# Recognizing a tyrosine and its charged neighbours on a DUF433 protein

A tyrosine near the end of the chain is the landmark of this site on a DUF433 domain-containing protein from an unclassified Nitrospira. Its ring offers a broad nonpolar face, while nearby arginines offer positive charge. The binder is a 94-residue miniprotein. All structures here are predictions, and each verdict on binding comes from scoring a modelled interface rather than from measurement.

Target sequence: MTNRMDWHMAHAVKTEHCYVHKDLAICGGAPVIVGTRIPVRLVYQRTQAGDTVEMILQAYPHLTPAQIHDALSYAYDHLVEIEQEIRREDQAYEQGKTQPSH

Starting binder: EKIVLEFDILHLKGKPPKILIVDYTIEGEGLSEEEKKELVKAAIELVKNAKKLAEYKDKNGKIPIFSLDIPVSITEIPQPNGWSTYIVTFYPPQ

Here is the predicted structure of the unmutated complex.
Amino acid sequence: MTNRMDWHMAHAVKTEHCYVHKDLAICGGAPVIVGTRIPVRLVYQRTQAGDTVEMILQAYPHLTPAQIHDALSYAYDHLVEIEQEIRREDQAYEQGKTQPSH
Amino acid sequence: EKIVLEFDILHLKGKPPKILIVDYTIEGEGLSEEEKKELVKAAIELVKNAKKLAEYKDKNGKIPIFSLDIPVSITEIPQPNGWSTYIVTFYPPQ
Repeated sequence: MTNRMDWHMAHAVKTEHCYVHKDLAICGGAPVIVGTRIPVRLVYQRTQAGDTVEMILQAYPHLTPAQIHDALSYAYDHLVEIEQEIRREDQAYEQGKTQPSH
Repeated sequence: EKIVLEFDILHLKGKPPKILIVDYTIEGEGLSEEEKKELVKAAIELVKNAKKLAEYKDKNGKIPIFSLDIPVSITEIPQPNGWSTYIVTFYPPQ
């Protein structure tokens, strides 16, 4: 890797899950699958809605089963974090139906 | 300049749909953070309103935002298990 590539990756915070990292430039620093903009939250929410890993792969064919399972493993290791992200997204959507709060 | 928002929507018979934000991309330098928030809100309202969603799906249209008629397009990409991805694109002036 070049030094500039390493510098840009140095702003990403690695997690204990090799396919999951956090980068402030992506989804506000939420955990995402490395090499993508797909949040771990999205994968978790789709499985909670009844999707299998195979169905998620069909929806996002550039992902691998290893990436999806690692994202789910991260979510279960960090349920408080992930559920807080879901709540923040739900609150933003509810305020989107009303006048801006700011 | 364009604002692109991507949603996964699960259509449920007899219930409100589940709407998940997948991603959004904002191109351009002419929009304030408040203007960006208003466009996100407008996209959410479009995908939540089944009549409006059908009106703009796979078409180009205009939505009144900021006292201007903002060009918008919505593309639906069907997915398995009752989901669809909706891509909402706004083309604000500037």

Initially, the binder's second strand runs past target R37, R41 and L42, and its helix meets the tyrosine, Y93. Binder D8 pairs with target R46, and binder W83 lies against that arginine. Each round mutates the reference, the best design so far, and mutations carry forward only when the variant becomes the reference.

## The second strand and the arginines

Round 1 changes I to Y at position 21, D to Y at 23 and P to D at 80. The variant is inferior by the score. In the reference, I21 rests against target Y93, D23 forms a salt bridge with target R37, and P80 touches target Q58. Tyrosine cannot supply the charge for that bridge, a possible cause, though the variant cannot be placed reliably.

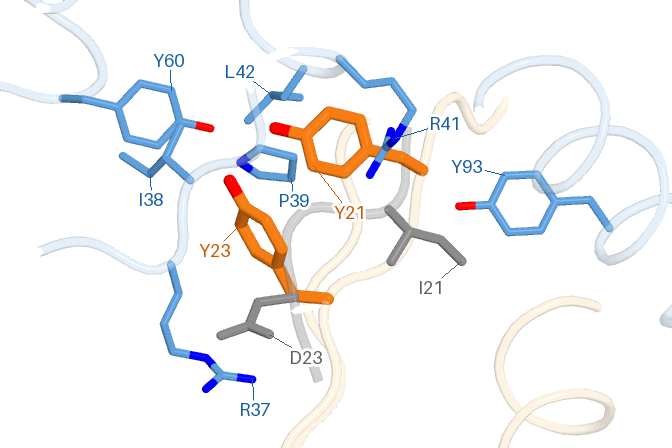
I to Y at 21 and D to Y at 23, overlaid on the earlier pose near target R37, R41 and Y93, with old side chains gray, new ones orange and target residues blue. Each close-up shows one of several predicted models, with close polar atoms joined by dashes; the discussion ignores those that don't recur across predictions.

Round 2 combines L to I at position 5, I to Y at 21 and I to E at 44, for a predicted loss. The binding mode becomes uncertain. Position 5 has no regular contact, but both replaced isoleucines lie against target Y93, whose ring may suit them better than a bulky phenol or a carboxylate.

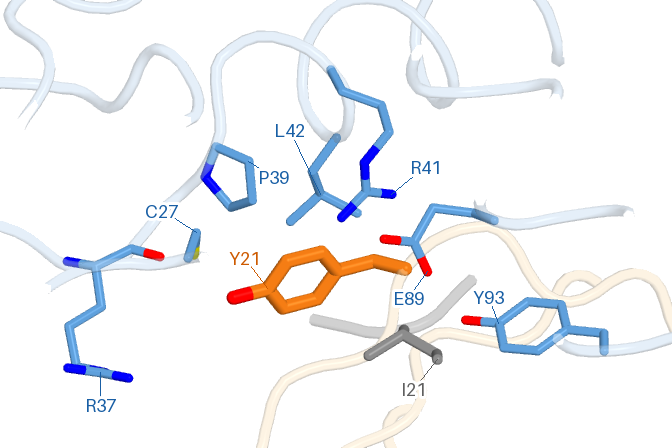
I to Y at 21, overlaid on the earlier pose near target R41, E89 and Y93.

In round 3, I becomes L at position 21, Y becomes M at 24 and K becomes E at 37. This design is superior by the score and becomes the reference. The binder shifts: L21 keeps the backbone hydrogen bond to target R41 but leaves Y93, and binder N81 loses its hydrogen bond to target D51. Position 24 still only grazes target R37, and position 37 holds no contact. These contacts do not explain the gain.

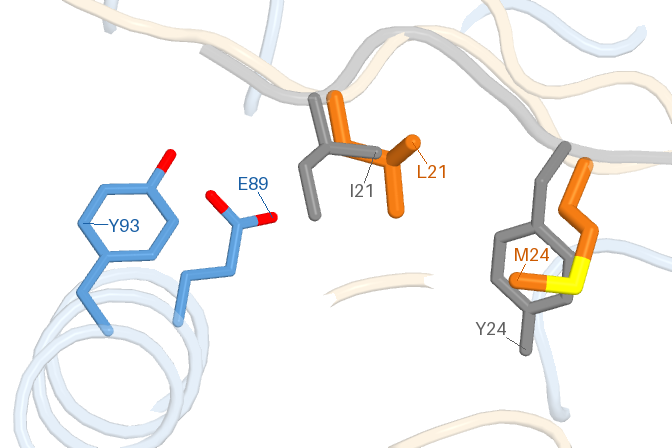
I to L at 21 and Y to M at 24, with target E89 and Y93.

Round 4 brings K to W at position 18, D to E at 23 and E to H at 45, and the predicted loss is large. No dependable complex emerges. K18 had leaned on target A49, where an indole may fit poorly. Glutamate at 23 keeps the charge that pairs with target R37 but extends its reach, perhaps too far. Position 45 had no lasting contact.

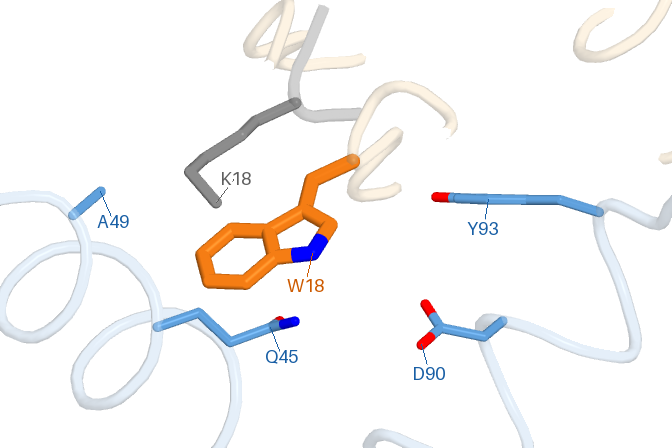
K to W at 18, with target Q45, A49 and Y93.

Round 5, with I to A at position 19, D to S at 23 and K to R at 41, is far inferior by the score. Its placement is unresolved. Binder I19 only brushes target Y93 in the reference and binder K41 has no stable partner, so removing the charge opposite target R37 is the likeliest explanation.

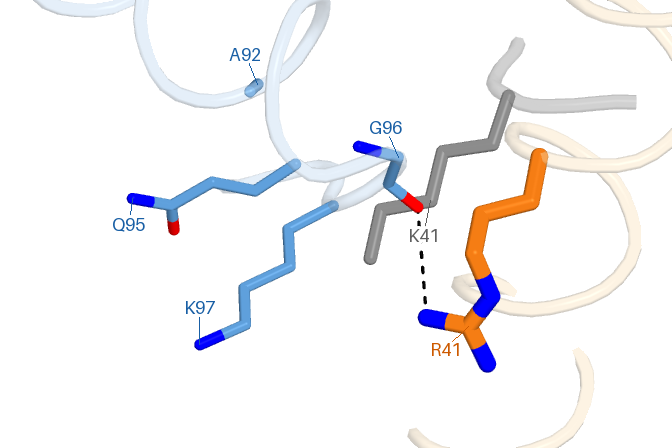
K to R at binder position 41, with target A92, Q95 and G96.

## The helix facing E89 and Y93

Round 6 mutates I to E at position 44, E to R at 45 and N to F at 81. A large predicted loss follows, without a trustworthy pose. Glutamate again replaces a hydrophobic partner of target Y93, while phenylalanine cannot make the side-chain hydrogen bonds available to N81, which sits against target M55 and now bonds to Q58. Either change could be costly.

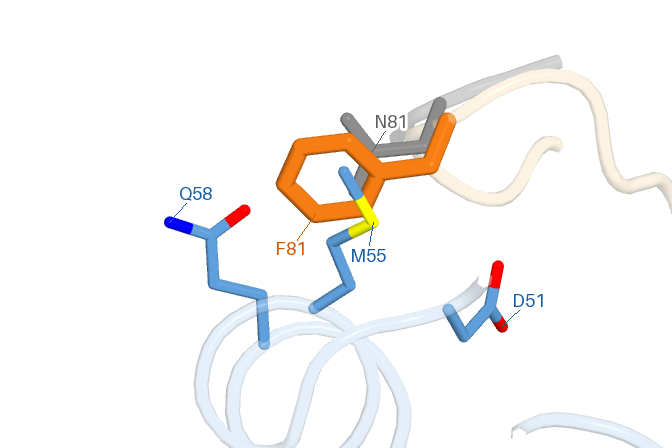
N to F at 81, with target D51, M55 and Q58.

Round 7 introduces L to R at position 12, V to K at 40 and E to S at 45. The predicted gain is large, and all three carry forward. Where valine made no sustained contact, K40 reaches from the helix to form a salt bridge with target E89. Positions 12 and 45 remain without partners, making the bridge a plausible but unisolated cause.

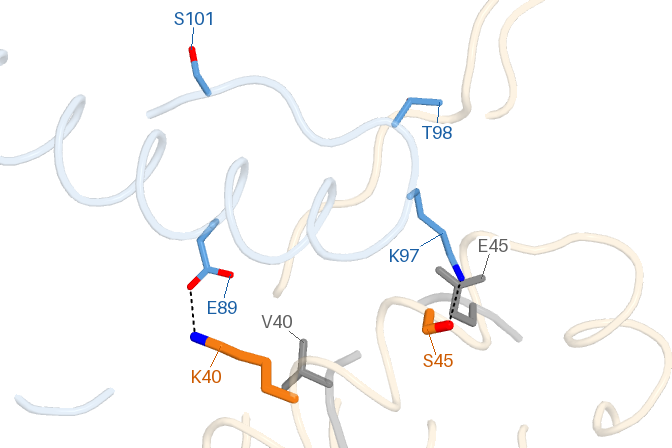
V to K at 40 and E to S at 45, with target E89 and K97.

For round 8, the mutations are L to E at position 21, K to V at 40 and I to F at 44. The result is far inferior by the score and cannot be positioned with confidence. Valine cannot bridge to target E89, glutamate brings a like charge near it, and phenylalanine enlarges the side chain facing target Y93.

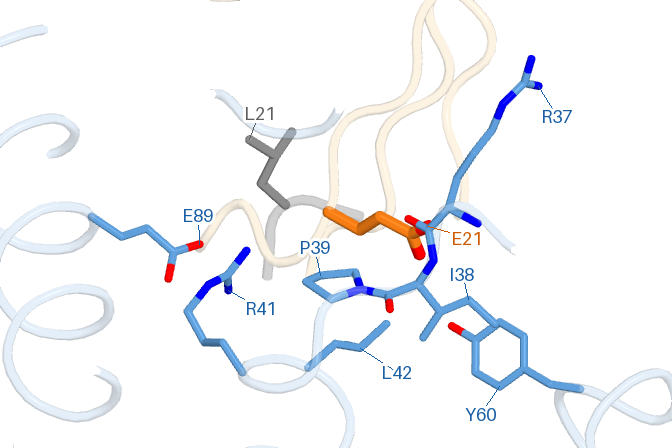
L to E at 21, with target R41, L42 and E89.

Round 9 pairs L to E at position 21 with M to Y at 24 and E to K at 37, giving another large predicted loss. The pose is again doubtful. The latter two restore starting residues at positions that merely skim target R37 and A92. Suspicion falls on the glutamate, whose charge may be unwelcome where leucine's backbone bonds to target R41.

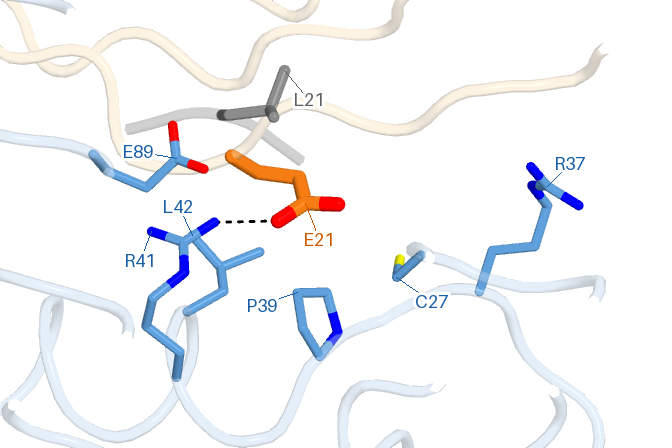
L to E at 21, with target P39, R41 and E89.

## The sheet and its flanking contacts

Round 10 changes I to W at position 19, V to I at 22 and D to M at 23. By the score it is far inferior, and the models settle on no reliable arrangement. Position 19 had no steady partner, but V22 sat against target L42, where a larger side chain might crowd. Methionine also removes the charge facing target R37.

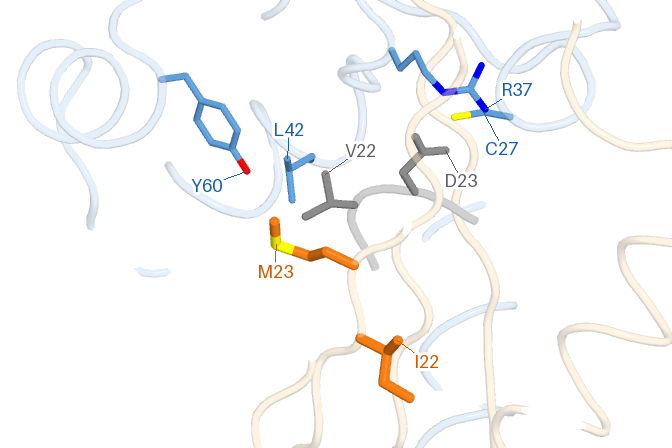
V to I at 22 and D to M at 23, overlaid on the earlier pose near target R37, L42 and Y60.

Round 11 tries L to V at position 5, K to V at 40 and P to K at 78, and yields a predicted loss. Positions 5 and 78 engage the target neither before nor after. The salt bridge to target E89 disappears, as does binder N81's hydrogen bond to target Q58. Valine seems too short to serve at 40.

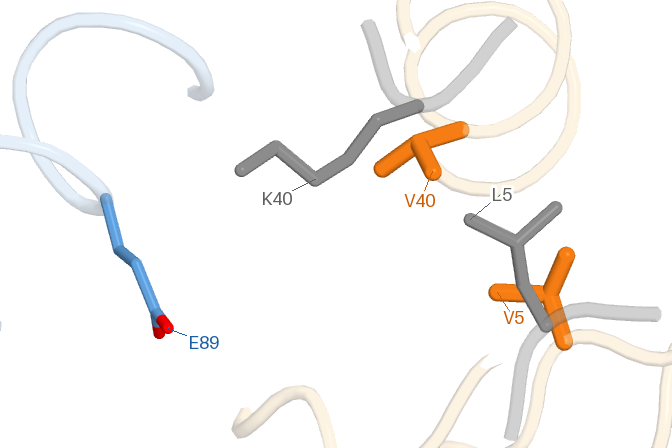
K to V at 40 and L to V at 5, with target E89.

With V to T at position 4, T to I at 25 and Y to F at 86, round 12 is superior by the score and supplies the new reference. Threonine at 25 had scarcely reached target R37, whereas isoleucine rests against it. Arginine's hydrocarbon stem can accept a nonpolar neighbour, which may account for the gain. The other two positions stay off the interface.

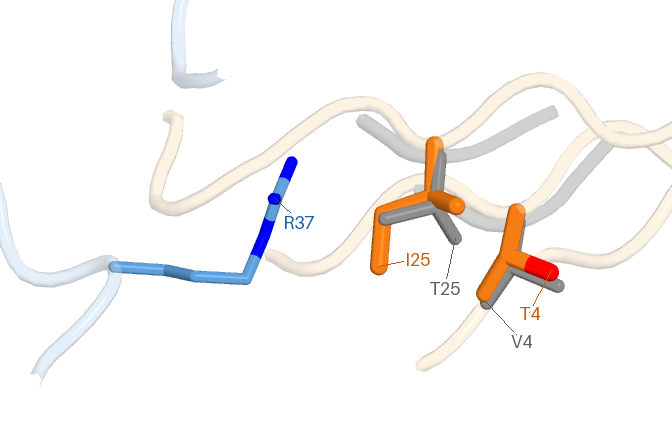
T to I at 25 and V to T at 4, with target R37.

Round 13 substitutes K to E at position 18, I to L at 19 and L to A at 21. The predicted loss is large and the binding mode unclear. In this reference, these strand residues touch target A49, Y93 and E89, respectively. Alanine could retain the backbone bond to target R41, but offers little of leucine's contact surface.

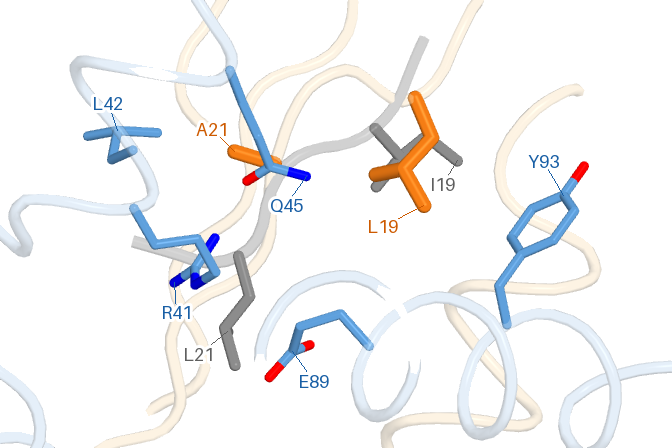
L to A at 21 and I to L at 19, overlaid on the earlier pose near target R41, E89 and Y93.

In round 14, D becomes E at position 8, V becomes L at 22 and K becomes E at 41. The variant is far inferior by the score, with no credible placement. D8 had paired with target R46 and hydrogen-bonded to Y60, and V22 had met target L42. Both replacements conserve chemistry but add length, suggesting a tight fit. The charge reversal at 41, which grazed target A92, Q95 and G96, may also contribute.

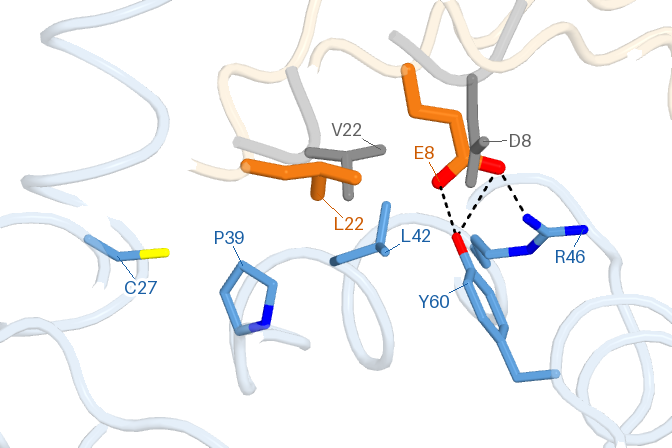
V to L at 22 and D to E at 8, with target L42, R46 and Y60.

## The rims of the site

Round 15 makes L to V at position 21, K to L at 48 and N to D at 81, at a large predicted loss. Its pose is indeterminate. K48 had lain against target Y93 and hydrogen-bonded to its backbone, which leucine's side chain cannot do. Valine shortens the reach toward target E89, and aspartate adds charge beside target M55 and Q58.

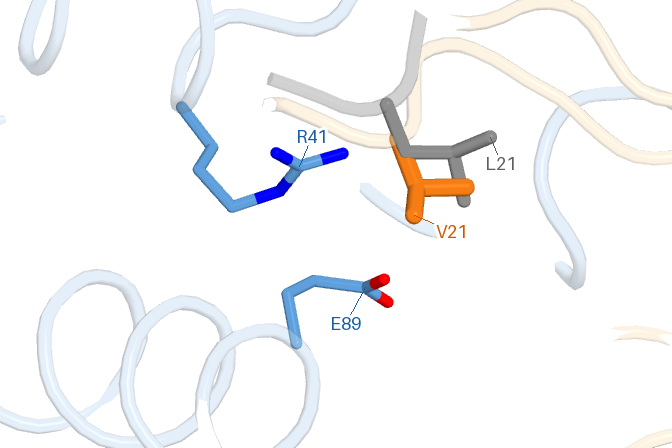
L to V at 21, with target R41 and E89.

Round 16 changes I to V at position 9, K to H at 40 and S to G at 67. It brings a predicted gain and becomes the reference. K40 by now only skims target E89 and A92, while histidine's ring settles against both, perhaps fitting more closely than flexible lysine. Positions 9 and 67 make no contact. Elsewhere, binder D8 gains contact with target L42, binder K41 meets A92, and binder P17 forms a backbone hydrogen bond to Y93, although binder L21 no longer rests on E89.

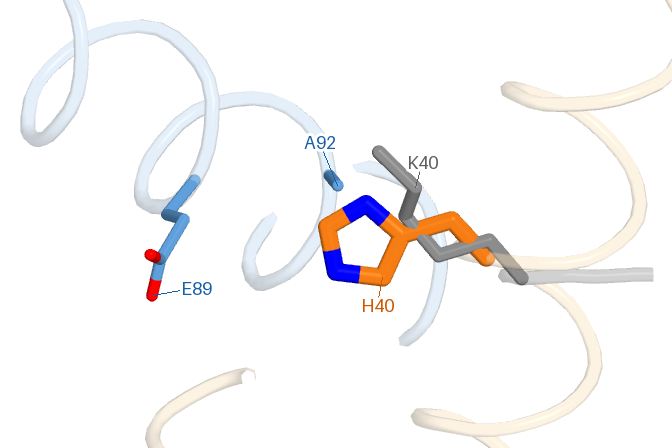
K to H at 40, with target E89 and A92.

Round 17 mutates P to L at position 17, L to D at 20 and W to D at 83. It is far inferior by the score and yields no convincing complex. L20 had covered target L42, Q45 and R46, while W83 spanned target R46, A49 and D51, hydrogen-bonding to the last. Aspartates remove much of that surface and put a like charge beside D51. Replacing proline may also loosen the loop that bonds to target Y93.

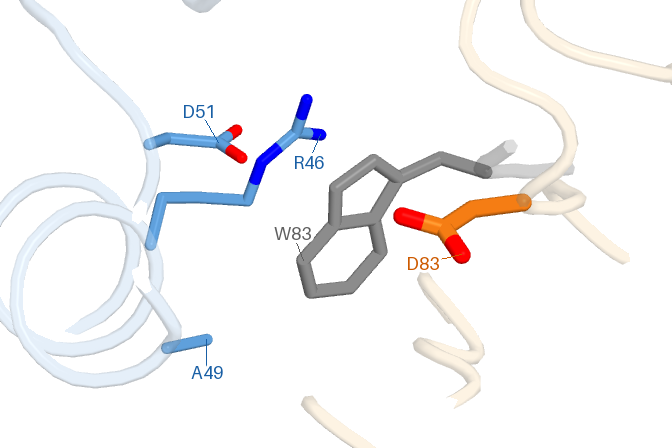
W to D at 83, overlaid on the earlier pose near target R46, A49 and D51.

## What the site asks of a binder

The best design comes from round 16 and includes the mutations of rounds 3, 7 and 12. It is far superior to the start by the score, and its interface is predicted with confidence.

Final binder: EKITLEFDVLHRKGKPPKILLVDMIIEGEGLSEEEKEELHKAAISLVKNAKKLAEYKDKNGKIPIFGLDIPVSITEIPQPNGWSTFIVTFYPPQ

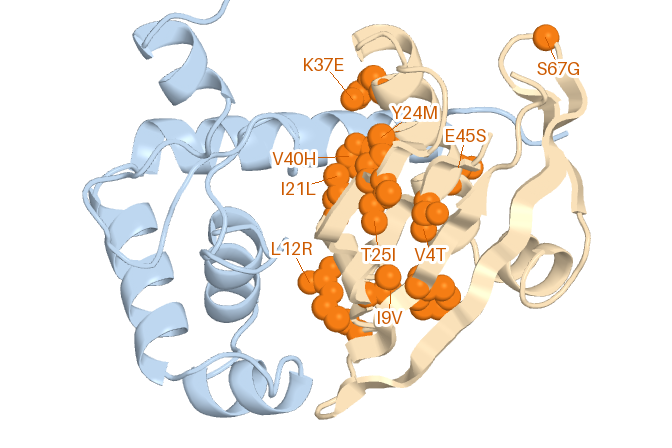
The final complex, with the target pale blue, the binder pale orange and side chains that differ from the start as orange spheres.

Because mutations came in groups, individual preferences remain inferences. The predictions favor a central strand with nonpolar L20 and V22 against target L42, and leucine at 21, whose backbone bonds to target R41 and E89. Aspartates at binder positions 8 and 23 answer target R46 and R37.

Around target Y93, they favor isoleucines at 19 and 44, with P17 and K48 providing hydrogen bonds. Position 40 does best with a side chain that reaches target E89, such as lysine or, in the best design, histidine. At the other rim, W83 provides a broad ring against target R46, A49 and D51, while N81 bonds to target Q58.

The predictions argue against replacing either aspartate, even with glutamate, and against enlarging V22. They also disfavor tyrosine or smaller residues at 21, and acidic side chains at 20, 21, 44 or 83, where the modelled site prefers a well-fitted nonpolar surface.